Mutations in an antibody Fv modelled against ribosomal protein uL24

The target is large ribosomal subunit protein uL24 from Acidobacteriota.

Target sequence: MRLRKNDLVEVIAGRDKGRRGRIIKVLPEAGRVIVQGVGFVKRHTRPNPQRNIKGGIAEREAPIHVSNVMIVSPDDDKRTRIGSKILPDGRKVRVGRRGSEVLDK

Starting Fv, with VH and VL each numbered sequentially: VH: EVQLVESGGGLVQPGGSLRLSCAASGFTSSNDDVHWVRQAPGKGLEWVASINLNNGNTYYADSVKGRFTISADTSKNTAYLQMNSLRAEDTAVYYCARYIFGSDDSGYYRVDYWGQGTLVTVSS VL: DIQMTQSPSSLSASVGDRVTITCRASQSIYGSLAWYQQKPGKAPKLLIYSASSLASGVPSRFSGSRSGTDFTLTISSLQPEDFATYYCQQIDYSTQLYTFGQGTKVEIK

All structures and binding outcomes described here come from computational prediction, not measurement.

Design 1. VH G107D and Y108D are applied to the starting Fv, the first incumbent. G107 only grazes target K25, while Y108 rests against target I24, I34 and R60 and hydrogen-bonds to R60 and E61. The pair is predicted to diminish binding and is dropped. Both aspartates form salt bridges with target R43, and D107 also with R60, but these apparently cannot replace the tyrosine's packing and hydrogen bonds.

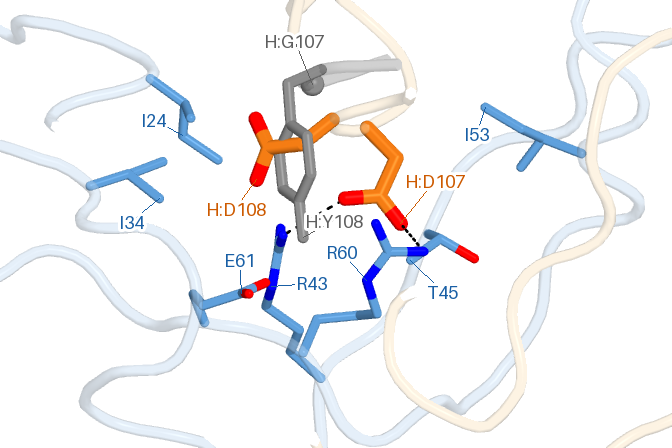
VH G107D and Y108D near target I24, I34, R43, R60 and E61, with old side chains gray, new ones orange and target residues blue. In every panel, a dashed line is a polar contact in that particular model; the text counts only contacts that most of the models share.

Design 2. VH Y108D is combined with VL G31L and Y93Q. G31 lies at the edge of target F40; Y93 covers target L8, R20, G21 and R22 and hydrogen-bonds to R22. The modelled interaction gets much weaker, and the incumbent stays. No reliable complex emerges, plausibly because two well-engaged tyrosines disappear together.

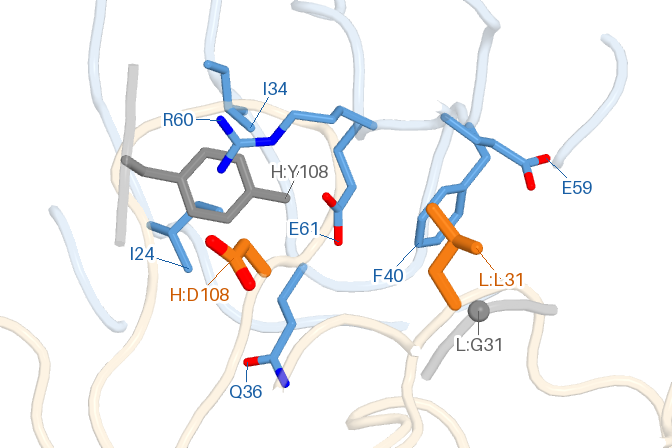
VH Y108D and VL G31L, overlaid on the earlier pose, near target I24, F40, E59 and R60.

Design 3. VL Y30F alters a ring lying against target R19 and F40, and VL L54G removes a side chain touching target N52. The pair is predicted to be neutral and is not kept. F30 retains both neighbours, suggesting that the hydroxyl is dispensable here, while G54 makes only marginal contact.

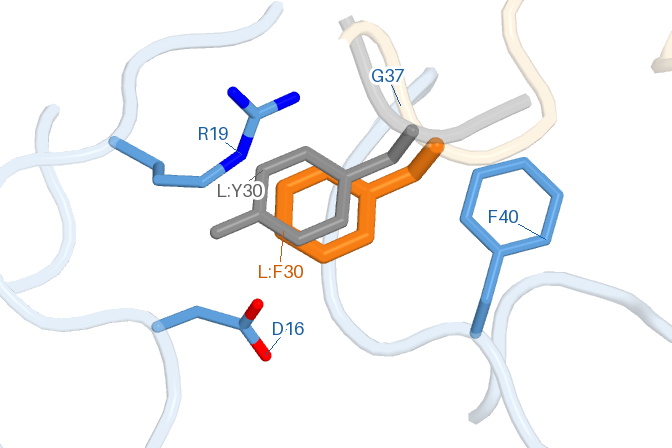
VL Y30F with target D16, R19, G37 and F40.

Design 4. The mutations are VH D33Y, N55K and D104Y. D33 hydrogen-bonds to target N6 and pairs with R22, N55 skims the area around target D7, and VH D104 hydrogen-bonds to target K25 and N48. Together they are predicted to be deleterious, so the incumbent remains. K55 gains salt bridges to target D7 and D104 but approaches the positive R94, and Y104 reaches target I34 and R60. The loss of D33's polar contacts, along with the bond from VH N54 to target D7, may outweigh these gains.

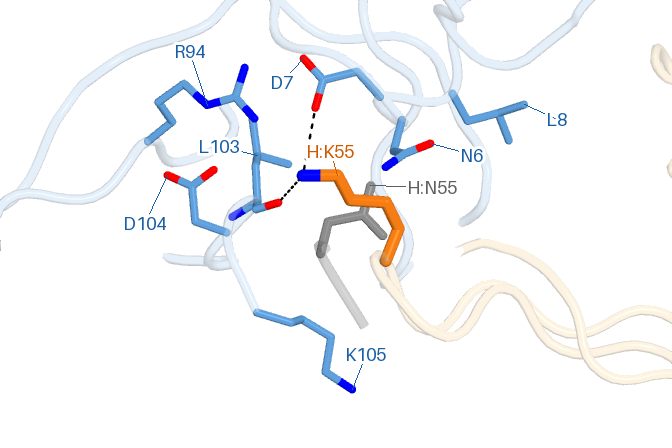
VH N55K with target D7, R94, L103 and D104.

Design 5. VH N57I joins VL Y93D and Q96K. N57 touches target P74, Y93 covers target L8 and R20 to R22, and Q96 hydrogen-bonds to target D77. The set is predicted to boost binding and becomes the incumbent. I57 spreads across the nonpolar target residues L8, V72 and P74. D93 forms a salt bridge with target R22, and K96 with D77 despite the nearby R20. Each suits its surroundings chemically, but their contributions cannot be separated.

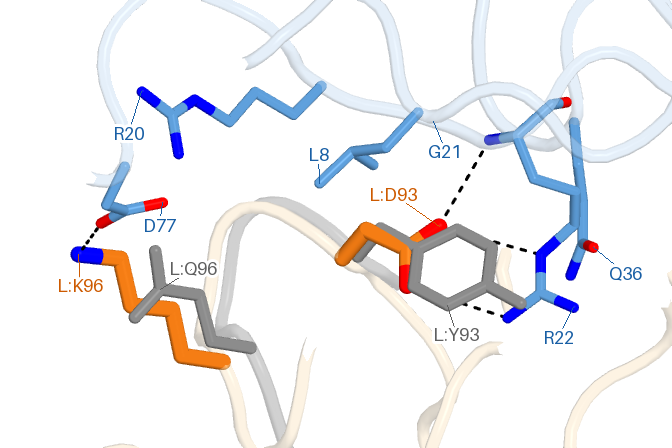
VL Y93D and Q96K with target L8, R20, R22 and D77.

Design 6. VH F101W enlarges a residue that touches target Q36 and bonds through its backbone to K5. VL G31L fills a position with no stable contact. These changes are predicted to be harmless, without displacing the incumbent. W101 adds contact with target I24, and L31 reaches F40 and E59, so both sites seem to accept bulk without clear benefit.

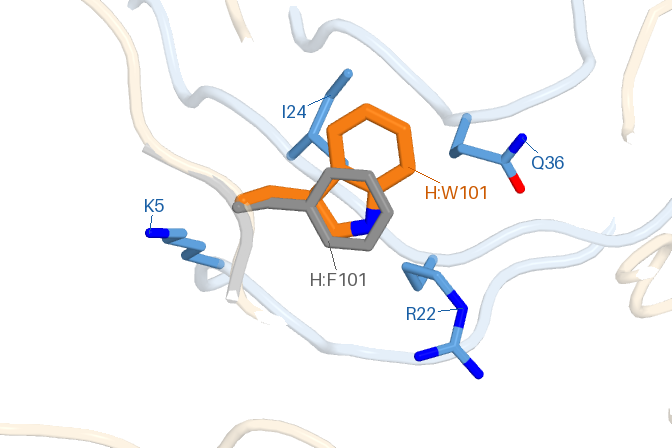
VH F101W with target K5, R22, I24 and Q36.

Design 7. VH N54K replaces a residue that rests against target N6 and hydrogen-bonds to D7 and K105, while VL I29L alters one that just brushes target R19. The pair is predicted to be very harmful and is discarded. The complex cannot be modelled with confidence. A long, positive lysine may disrupt the close polar fit of N54, although I29L could also disturb its own loop.

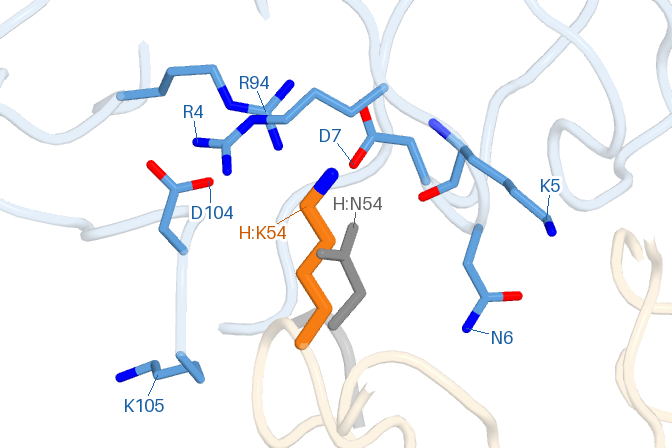
VH N54K, overlaid on the earlier pose, near target K5, N6, D7 and K105.

Design 8. VH Y108D is paired with the reversion VL D93Y. Y108 contacts target I24, R60 and E61, and D93 holds the salt bridge to target R22. Predicted binding is sharply diminished, and design 5 stands. No dependable binding geometry is found. Every design carrying Y108D has lost ground, making it the likelier cause.

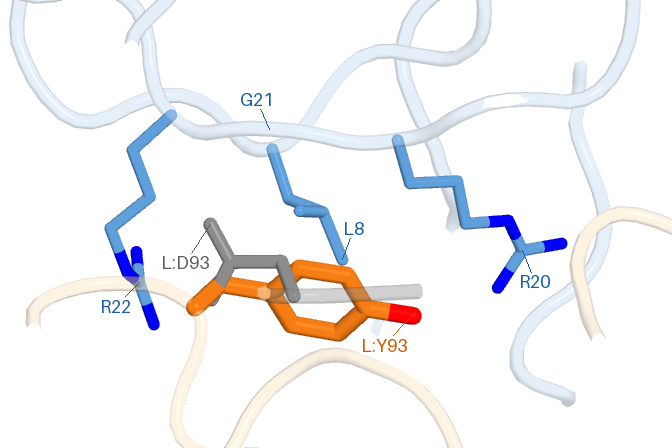
VL D93Y with target L8, R20, G21 and R22.

Design 9. VH receives I57V, S106Y and Y109R. I57 lies against target L8, V72 and P74, S106 touches target R46, and Y109 both contacts and hydrogen-bonds to target R51. The combination is predicted to be strongly deleterious and is rejected. Its placement is too uncertain to give contacts, but an arginine facing target R51 could be repelled, and Y106 could crowd the loop.

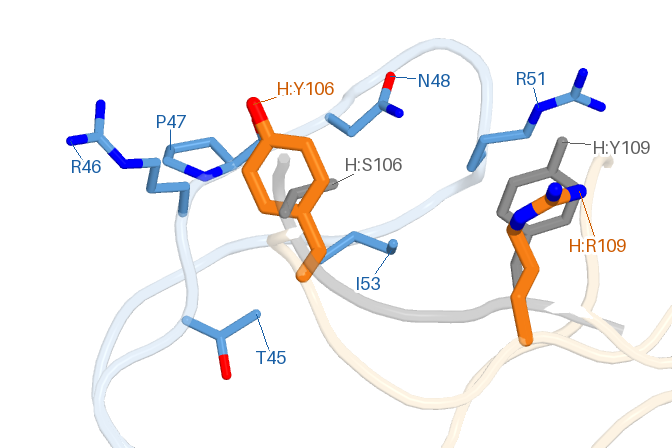
VH S106Y and Y109R, overlaid on the earlier pose, near target R46, N48 and R51.

Design 10. VH G107D and VL G31Y replace glycines that have no consistent target contact. The modelled interaction gets stronger, and this design becomes the incumbent. D107 forms salt bridges with target R43 and R60, this time with Y108 intact. Y31 touches target F40 and E59, as leucine did, and adds a hydrogen bond to E59, while VL Y30 gains contacts around target G37 to F40. Either mutation, or both, may account for the gain.

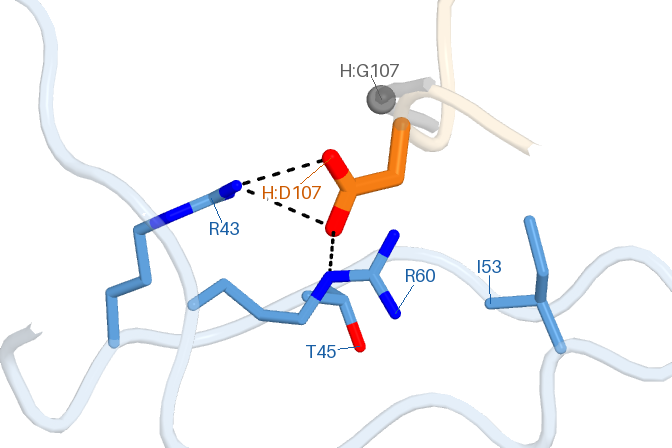
VH G107D with target R43, T45, I53 and R60.

Design 11. VL Y49F alters a framework residue that grazes target R60, and VL A55S one whose backbone hydrogen-bonds to target N52. The pair is predicted to diminish binding greatly and is not retained. No trustworthy complex is obtained, and the earlier contacts do not explain why such small changes cost so much.

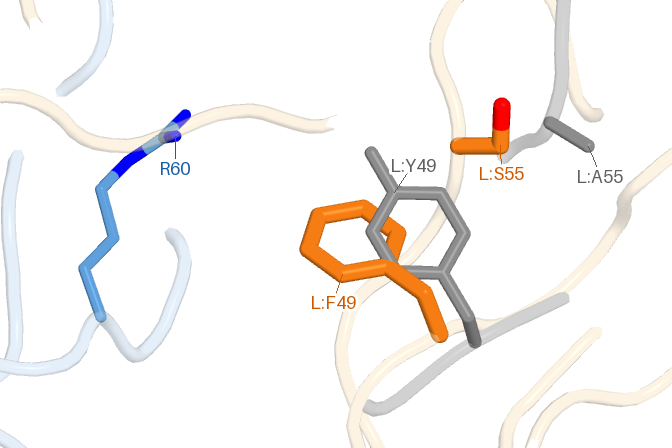
VL Y49F and A55S with target R60.

Design 12. The mutations are VL Y30W, L54G and I91H. Y30 now touches target R19, G37, V38 and F40 and hydrogen-bonds to R15 and F40; L54 touches target N52, and I91 skirts Q36. The net effect is predicted to be neutral, leaving the incumbent in place. W30 keeps only R19, while G54 and H91 make little contact. The wider reach of Y30 therefore seems inessential, though small VH gains elsewhere may compensate.

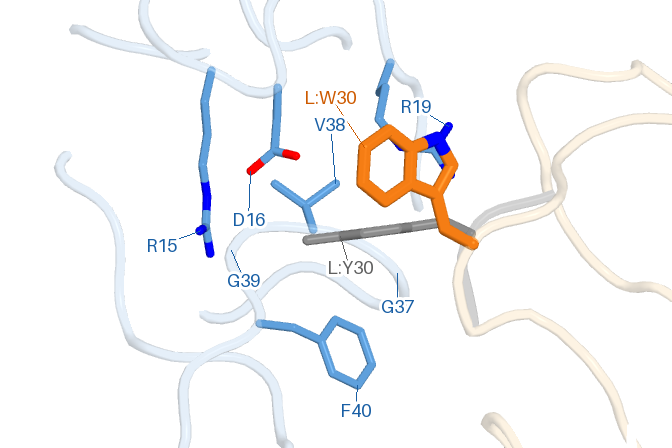
VL Y30W with target R15, R19, G37, V38 and F40.

Design 13. VH Y108W accompanies VL D93E and S94R. Y108 contacts target I24, R60 and E61, D93 pairs with target R22, and S94 hydrogen-bonds to the target R20 backbone. The modelled interaction gets weaker, and the set is dropped. W108 preserves the tyrosine's contacts and E93 keeps the salt bridge, but R94 finds no stable partner. Its lost bond and its positive charge near target arginines may be responsible, as may the loss of bonds from VH D33 and N52 to target N6.

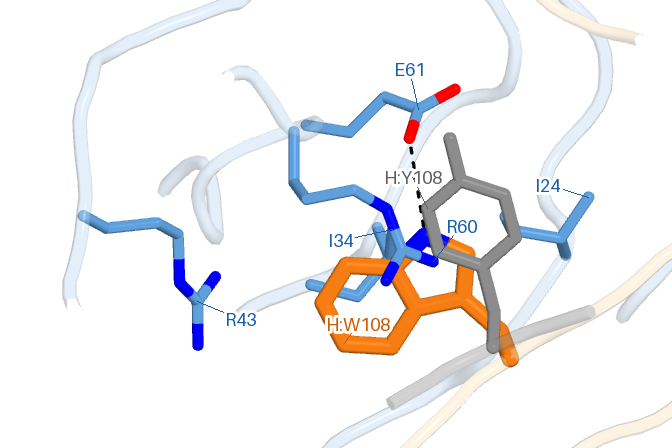
VH Y108W with target I24, I34, R43, R60 and E61.

Design 14. VH S106D is combined with VL D93Y. S106 scarcely reaches target R46, and D93 lies against target L8 and R20 to R22, pairing with R22. The pair is predicted to be beneficial and becomes the incumbent. Y93 trades the salt bridge for a hydrogen bond to R22 and extends to target Q36, supporting Y108D as the problem in design 8. D106 only brushes target K25 and R43, though its charge may suit that basic surface. Neither mutation is tested alone.

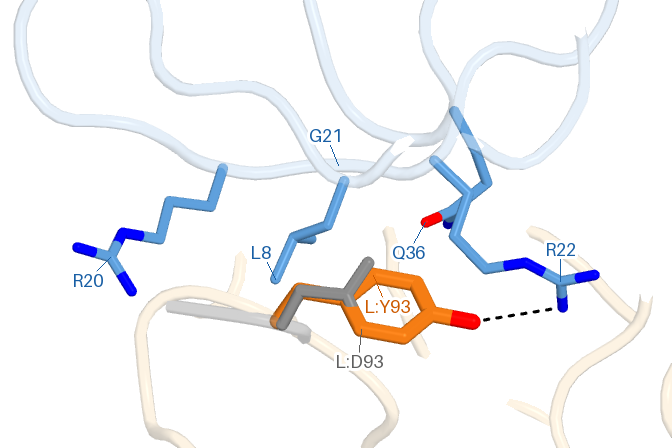
VL D93Y with target L8, R20, G21, R22 and Q36.

Design 15. VH S103V changes a residue touching target K25. VH Y108F removes the hydroxyl from a residue that lies against target I24, I34, R60 and E61 and hydrogen-bonds to the last two. Predicted binding is about unchanged, and the incumbent is kept. F108 retains the packing without the hydrogen bonds, and V103 adds contact with target I24 and I34. The ring probably matters more than the hydroxyl, unless V103 offsets the loss.

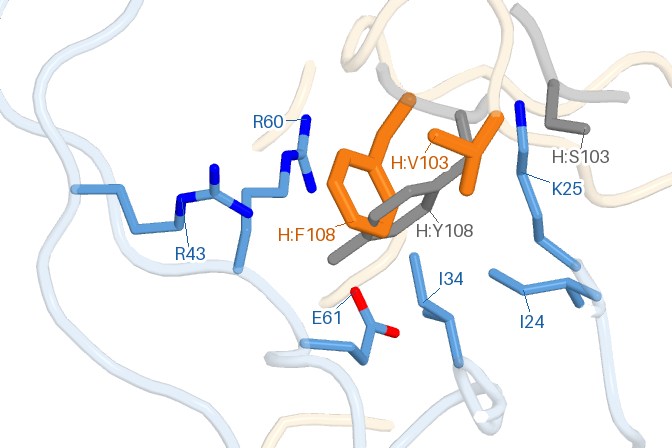
VH S103V and Y108F with target I24, K25, I34, R60 and E61.

Design 14 is the best overall, with a confidently modelled interface and far stronger predicted binding than the start. It carries VH N57I, S106D and G107D and VL G31Y and Q96K, with VL Y93 restored.

Final sequence: VH: EVQLVESGGGLVQPGGSLRLSCAASGFTSSNDDVHWVRQAPGKGLEWVASINLNNGITYYADSVKGRFTISADTSKNTAYLQMNSLRAEDTAVYYCARYIFGSDDDDYYRVDYWGQGTLVTVSS VL: DIQMTQSPSSLSASVGDRVTITCRASQSIYYSLAWYQQKPGKAPKLLIYSASSLASGVPSRFSGSRSGTDFTLTISSLQPEDFATYYCQQIDYSTKLYTFGQGTKVEIK

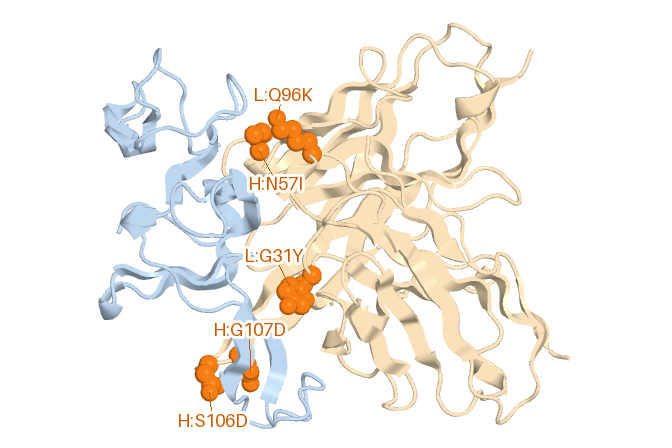
The final complex, with the target pale blue, the binder pale orange and side chains that differ from the start as orange spheres.

The predictions favor an aromatic ring at VH 108, against target I24, I34, R60 and E61, and a nonpolar side chain at VH 57, against target L8, V72 and P74. They favor tyrosine at VL 31 for target F40 and E59, lysine at VL 96 for target D77, and tyrosine or aspartate at VL 93 for target R22. Aspartates at VH 106 and 107 appear to suit the basic surface around target R43, although the D107 salt bridges are absent from the final model. All these preferences are inferred from combined mutations.

The models also favor preserving VH D33 against target R22, VH N52 and N54 around target N6 and D7, VH Y109 against target R51, and VL S94 against the target R20 backbone. VL 30 and 54 and VH 101 appear more tolerant. The changes to avoid are aspartate at VH 108, positive side chains at VH 54, VH 109 and VL 94, and the pairing of VL Y49F with A55S, all of which occur only in designs predicted to bind more weakly.